The binder covers a helical patch on a DUF2383 domain-containing protein from Flavobacterium, where aliphatic and aromatic side chains lie among acidic and polar ones. It is a 79-residue minibinder, and it meets this surface with its second and third helices.

Target sequence: MNPEIAINVLNSFIIINNDRIERYKVASRDITNYSLKKAFENFQKTSQKCKMELSKEIIKLGGTPLQDKSSFNSVSKFWLAVKNNFIYKDIKKLISSCEINENEVMKTYYDTIYSNRDLLTDNQQLMLSEQYFSINTEHYEIKSFKDNFFISAV

Starting binder: DMEKEIEDYIKEFERLYKIAKDNGNDEAVDLAERGLSKLKEALEKFRSTDDEDKKEFLAKQAKEYFDFYLVYIKKALRR

Backbone model:
């Protein structure tokens, strides 16, 4: 087993979850729809749980978790979508941006697990796949909100 | 039919749980419990919605849980 490769892979997921937490934190501040706001808060909690699980495994491998590391460009681009929702009252564009970001998260989880399946332990693969399933469920919730807001009469 | 499929997945994991418990295989017991928790949650949500698209998603999700956990339960039982 090469722990440095596993540590690097697990830390890449910490960064993804940090970015996800920040995106939903920023988005939830300006949301008035209670169900959507609660969903965004729950998505933050899911990614916090994922980070805790990833951090514990990284520490067990002798690594240092990147707890505060985030992708500057990803968060900055999403902040513009949030500002547009505030200025133009365009909740549909905000939700569509969230859906796109969730697709990217899910694709990264799937591709990274698959590419590294021979380098990760069964427990590490199990942990990552359970995180993927949780995020996939929340991706479906975003799609459901998108459909509901397309029907909305304003 | 989709509901019966999820019920059948649960039934199979309950069978494997009993085998793991009888063998004193703590790893397989833990995996079966985790798989059962996910499948039972999916079934509860399936029964509580009238939305056919959501039912289809939950049935697909349950199949994915079943196929995924089954691999690891069987690996643990071979040890």

All structures and outcomes are computed rather than measured, with each effect judged by comparing predicted complexes. Every mutant is made from the best design so far, the parent, and ranked against it. Swaps are always in the binder.

## Mutant 1: positions 34 and 72

Arg34→Asn with Tyr72→Lys ranks far worse than the starting design. In the parent, Arg34 on helix 2 forms a salt bridge with the target's Glu130, while Tyr72 on helix 3 rests on its Asp122 and hydrogen-bonds to its Gln125. The mutant cannot be placed reliably on the target, and either swap could be responsible.

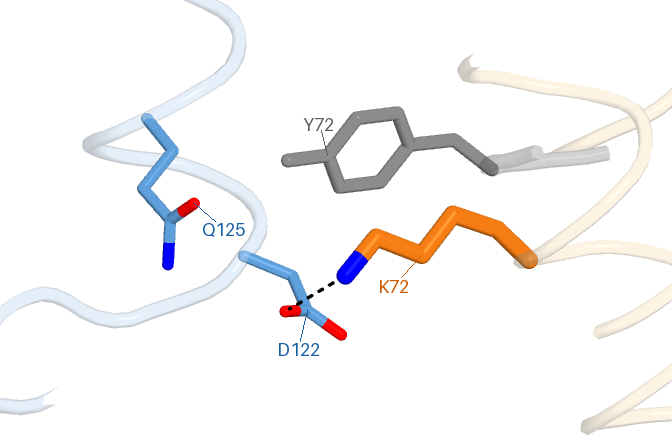
Tyr72→Lys near Asp122 and Gln125, with the old side chain gray, the new one orange and the target's residues blue. In every panel, a dashed line is a polar contact in that particular model; only those that persist from model to model count as bonds in the text.

## Mutant 2: positions 53 and 68

Pairing Asp53→Phe with Phe68→Asn ranks worse. Both lie on helix 3, where Asp53 only grazes the target's Tyr140 but Phe68 lies against its Leu126, Ser129 and Phe133. No dependable pose emerges. A small amide would cover that largely nonpolar patch poorly, though the two swaps cannot be separated.

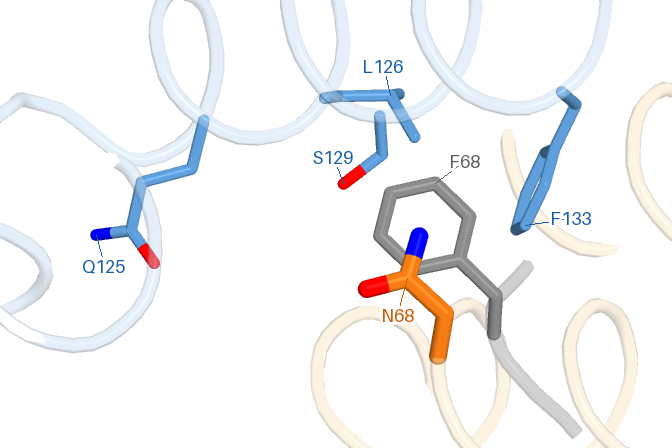
Phe68→Asn beside the target's Gln125, Leu126, Ser129 and Phe133.

## Mutant 3: position 64

Glu64→Ile ranks far worse. This helix 3 glutamate only brushes the target's Phe133 and Asn136, yet the mutant's placement becomes uncertain. The contacts do not explain so large an effect.

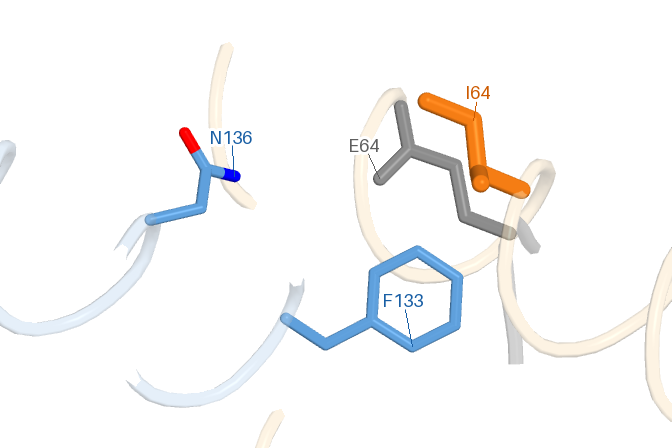
Glu64→Ile with the target's Phe133 and Asn136.

## Mutant 4: position 31

With Leu31→Tyr, the design ranks better and becomes the parent. The tyrosine on helix 2 keeps leucine's contact with the target's Leu126, and the binder's Lys75 now packs against Asp122 as well as pairing with its charge. The larger ring may help seat this end of the interface.

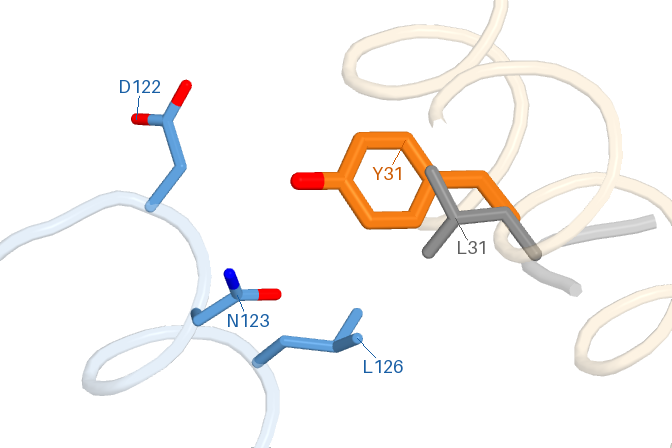
Leu31→Tyr near the target's Asp122, Asn123 and Leu126.

## Mutant 5: position 34

Arg34→Pro ranks far worse. The arginine lies against the target's Leu126 and pairs with Glu130, whereas the mutant has no convincing pose. Proline lacks a backbone NH and tends to bend helices, so distortion of helix 2 may matter more than the lost side chain.

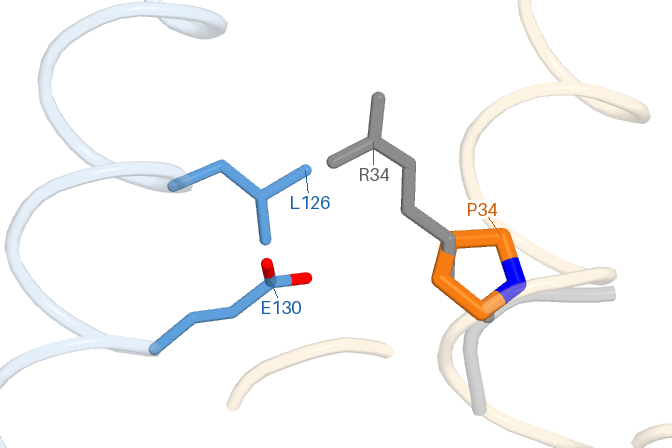
Arg34→Pro beside the target's Leu126 and Glu130.

## Mutant 6: positions 54 and 72

The mutant carrying Lys54→Val and Tyr72→Val ranks worse. On helix 3, Val54 packs against the target's Tyr140, which the lysine hardly reaches in this parent. Val72 touches Asp122 and Leu126 but gives up the hydrogen bond to Gln125. The binder's Tyr31, Arg34 and Glu64 gain contacts, while Lys75 loses its packing on Asp122. Valine's poor helix propensity may offset the gains.

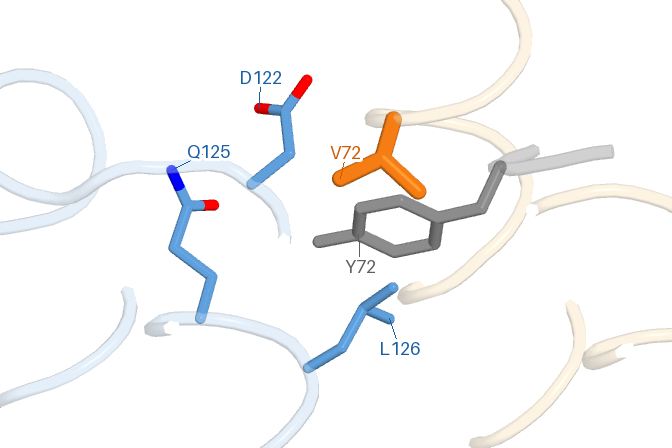
Tyr72→Val with the target's Asp122, Gln125 and Leu126.

## Mutant 7: positions 69 and 75

Together, Tyr69→Phe and Lys75→Glu rank far worse. In the parent's helix 3, Tyr69 packs on the target's Leu126 and Glu130 and hydrogen-bonds to the latter, and Lys75 pairs with Asp122. The swaps remove a hydroxyl and reverse a charge, either of which could explain why no reliable pose remains.

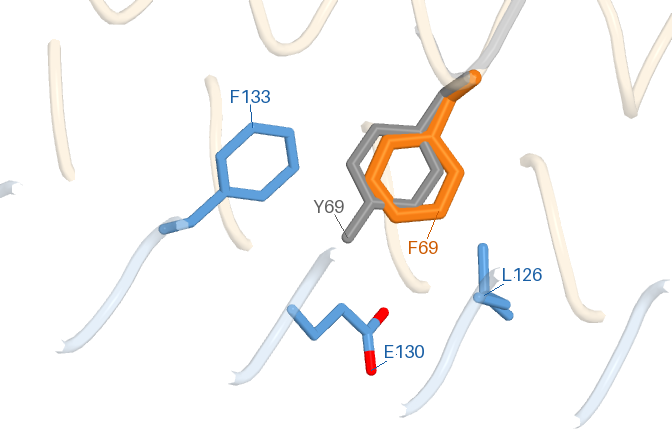
Tyr69→Phe, laid onto the earlier design's pose, with the target's Leu126, Glu130 and Phe133.

## Mutant 8: positions 34 and 68

Arg34→Glu plus Phe68→Leu ranks far worse. An acid replaces the partner of the target's Glu130, and a smaller side chain replaces the ring against Leu126, Ser129 and Phe133. The pose is unresolved, so repulsion and thinner packing are both only possible causes.

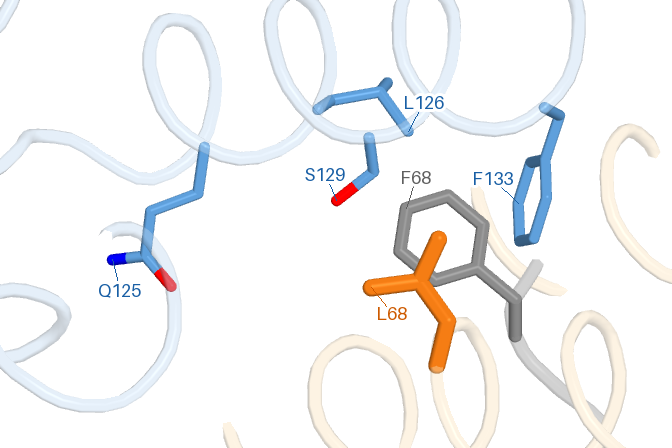
Phe68→Leu among the target's Gln125, Leu126, Ser129 and Phe133.

## Mutant 9: positions 54 and 65

Combining Lys54→Tyr with Tyr65→Arg ranks far better, and both swaps carry forward. Where the lysine makes only glancing contact, Tyr54 packs on the target's Tyr140, with a backbone hydrogen bond between them. Arg65, also on helix 3, keeps the old contact with Phe133 and takes over the Glu130 salt bridge from Arg34. Arginine seems well suited here, offering a long nonpolar stem to the ring and a charge to the acid. The binder's Tyr31 also gains packing on Asp122 and Asn123 and a hydrogen bond to the Asn123 backbone.

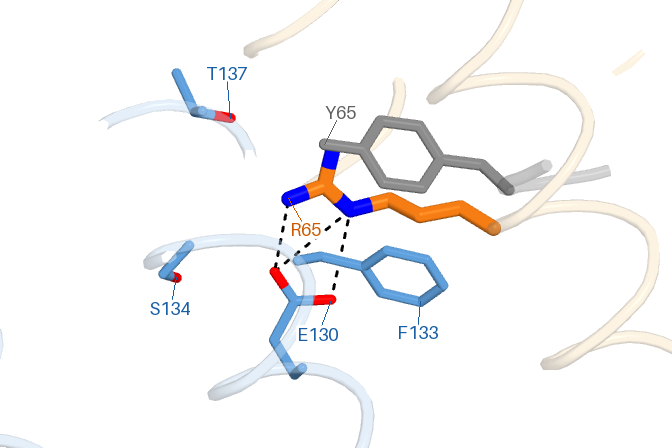
Tyr65→Arg with the target's Glu130, Phe133, Ser134 and Thr137.

## Mutant 10: position 65

On its own, Arg65→Phe ranks far worse. Phenylalanine still packs on the target's Phe133 but cannot pair with Glu130. That salt bridge returns to the binder's Arg34, and Tyr31 loses its contacts with Asp122 and Asn123. This suggests that Arg65 matters to the preceding gain, and that Glu130 is better engaged from helix 3.

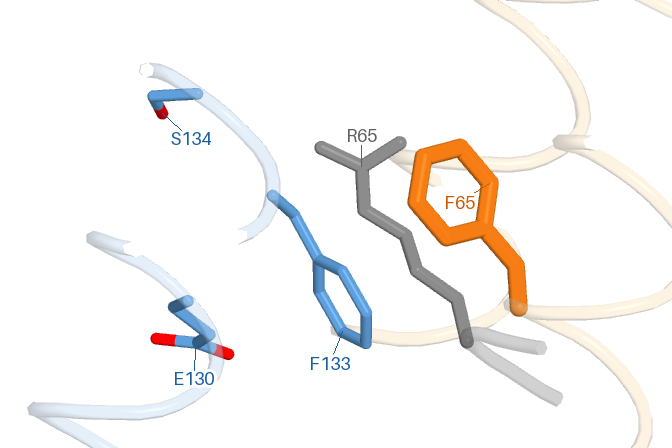
Arg65→Phe beside the target's Glu130, Phe133 and Ser134.

## Mutant 11: positions 57 and 72

Phe57→Tyr with Tyr72→Met ranks far worse. On helix 3, Tyr57 keeps the packing against the target's Asn136, Thr137 and Tyr140 and adds hydrogen bonds to Asn136 and the Thr137 backbone. Met72 retains only Asp122, losing Gln125 and Leu126. The binder's Tyr31 also lets go of Asn123, and Lys75 no longer packs on Asp122. These losses may outweigh the new bonds.

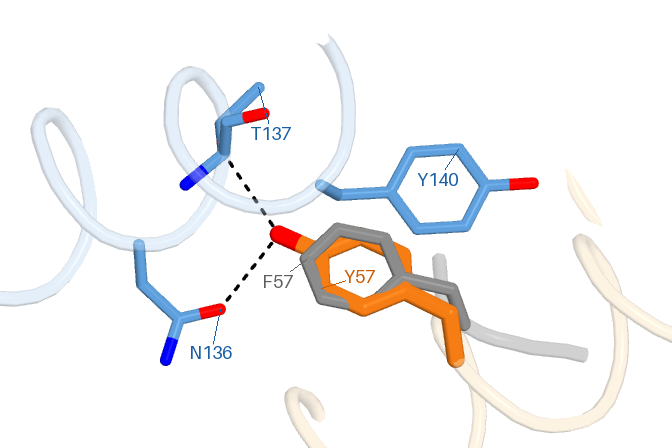
Phe57→Tyr with the target's Asn136, Thr137 and Tyr140.

## Mutant 12: position 64

Glu64→Lys ranks about level with the parent, which stays. The glutamate now packs on the target's Phe133, and lysine just skims it. Charge sign appears unimportant here. Given the earlier isoleucine result, the position may prefer a flexible polar side chain to a branched nonpolar one.

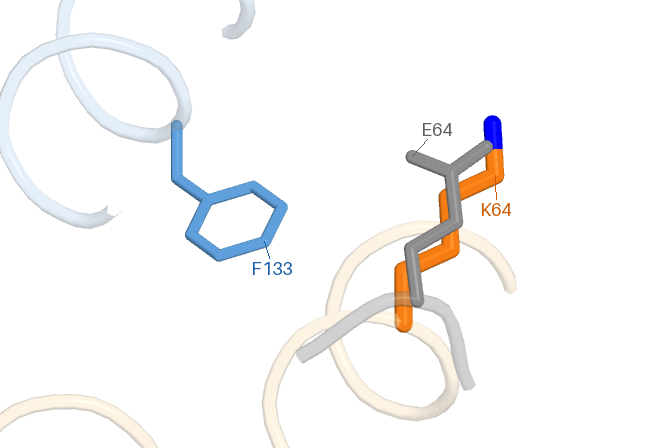
Glu64→Lys next to the target's Phe133.

## Mutant 13: positions 30 and 34

With Asp30→Asn and Arg34→Tyr, the design ranks worse. Position 30 on helix 2 stays at the fringe of the target's Asn123. Tyr34 trades arginine's hydrogen bond to Asn123 for packing on Glu130, and the binder's Tyr31 loses its hold on Asn123 too. The bulky ring may be shifting helix 2, though it is not tested alone.

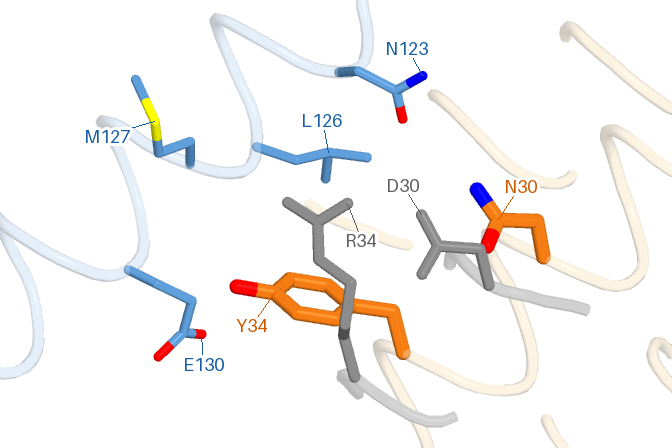
Arg34→Tyr and Asp30→Asn near the target's Asn123, Leu126, Met127 and Glu130.

## Mutant 14: positions 31 and 57

The pair Tyr31→Ser and Phe57→Tyr ranks far worse. Tyr31 spans the target's Asp122, Asn123 and Leu126, whereas the short serine makes no lasting contact. Tyr57 again hydrogen-bonds to Asn136 and Thr137 but stops packing on the latter. Losing the ring at 31 is a plausible cost, and Tyr57 may add to it.

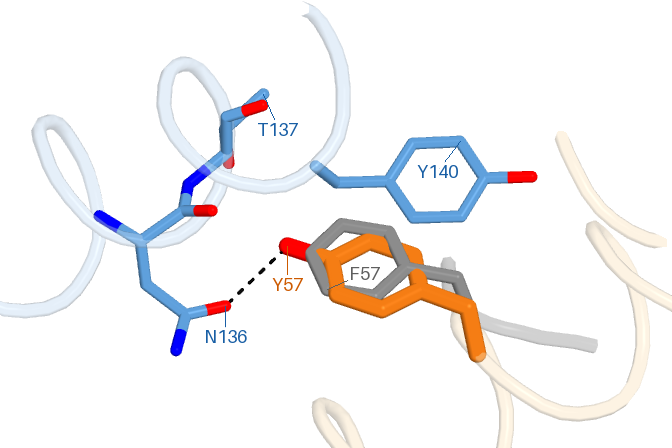
Phe57→Tyr beside the target's Asn136, Thr137 and Tyr140.

## Mutant 15: positions 53 and 72

Asp53→Ser with Tyr72→Leu ranks better, making this the new parent. Position 53 remains at the edge of the target's Tyr140. Leu72 keeps Asp122 and Leu126 but gives up Gln125, and the binder's Tyr31 loses its packing on Asn123. The contacts alone do not explain the gain. Leucine favors helices more than valine and reaches Leu126 where methionine does not, but removing the charge at 53 could also help.

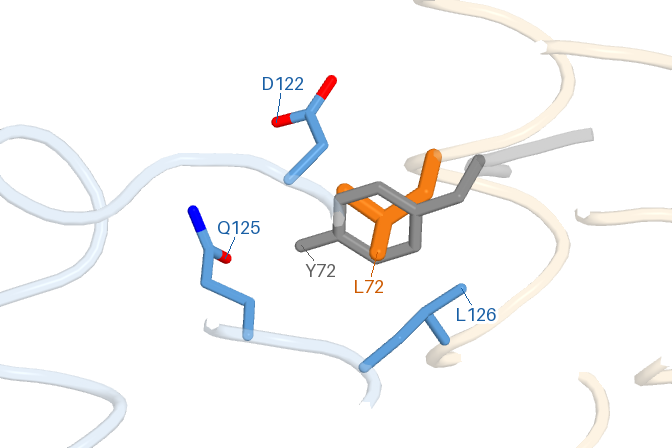
Tyr72→Leu with the target's Asp122, Gln125 and Leu126.

## Mutant 16: position 34

Arg34→Ala leaves the ranking essentially unchanged, so the parent is kept. Alanine loses the hydrogen bond to the target's Asn123 and the packing on Leu126. Meanwhile the binder's Tyr31 hydrogen-bonds to Asn123, and its Lys38 pairs with Glu130. With Arg65 in place, Arg34 seems dispensable if its replacement is small and suits a helix.

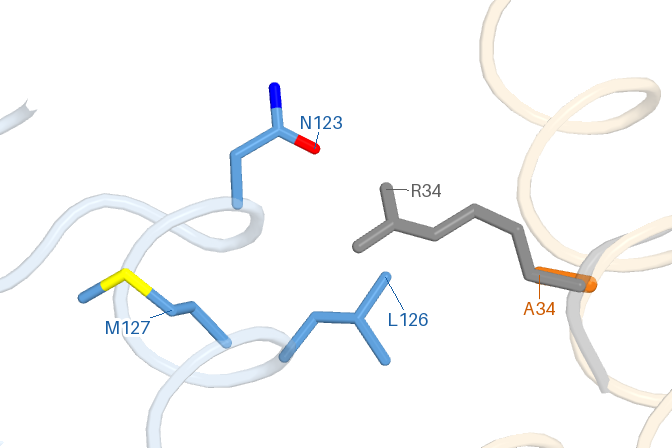
Arg34→Ala near the target's Asn123, Leu126 and Met127.

## Mutant 17: positions 57 and 75

Phe57→Tyr combined with Lys75→Glu ranks far worse. Tyr57 gains a hydrogen bond to the target's Asn136 and still packs on it and Tyr140, but loses Thr137. Glu75 replaces a salt bridge to Asp122 with two neighboring negative charges. Repulsion is a likely contributor, although neither swap is isolated.

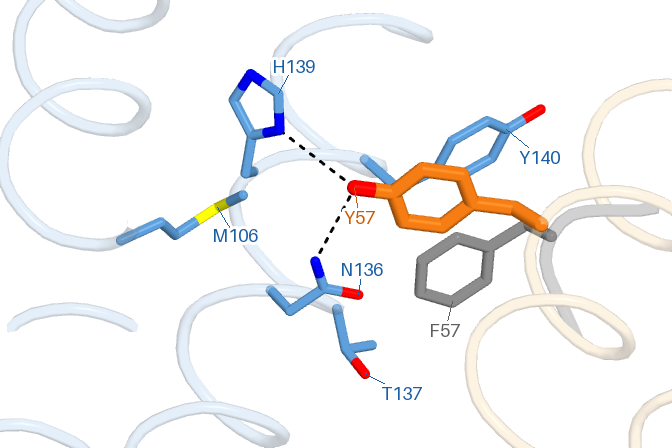
Phe57→Tyr among the target's Met106, Asn136, Thr137, His139 and Tyr140.

## The final design

Mutant 15 is the best overall and ranks far better than the start, with a confidently predicted interface. It carries Leu31→Tyr, Asp53→Ser, Lys54→Tyr, Tyr65→Arg and Tyr72→Leu.

Final binder: DMEKEIEDYIKEFERLYKIAKDNGNDEAVDYAERGLSKLKEALEKFRSTDDESYKEFLAKQAKERFDFYLVLIKKALRR

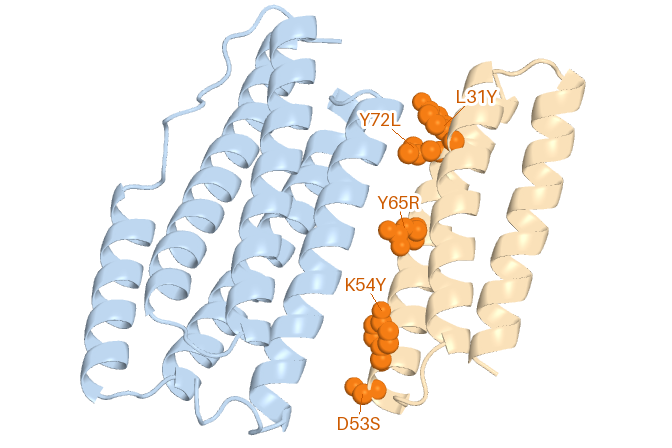
The whole final complex, with the target pale blue, the binder pale orange and the side chains that differ from the start as orange spheres.

## What the target wants

The predictions favor nonpolar packing along the target's helical face, with positive charges meeting its acids. The best support, from single swaps, is for a large ring at binder position 31, over the target's Leu126 and Asp122, and for arginine at 65, spanning Glu130 and Phe133.

The other preferences are less certain, coming from paired swaps or the modelled contacts. The binder's Tyr54 and Phe57 cover the target's Tyr140, and Gln61 hydrogen-bonds to Asn136, Thr137 and the Phe133 backbone. In the middle, Phe68 packs on the target's Ile113 and Ser129, and Tyr69 offers its hydroxyl to Glu130. At the far end, Leu72 rests on the target's Leu126 and Asp122, and Lys75 pairs with that aspartate.

Position 34 tolerates alanine in the final design, and 64 tolerates either charge. The predictions argue against proline at 34, isoleucine at 64 and phenylalanine at 65. More tentatively, they disfavor a smaller side chain at 68, an acid at 75 and tyrosine at 57, where every mutant tried ranks far worse despite the added hydrogen bonds.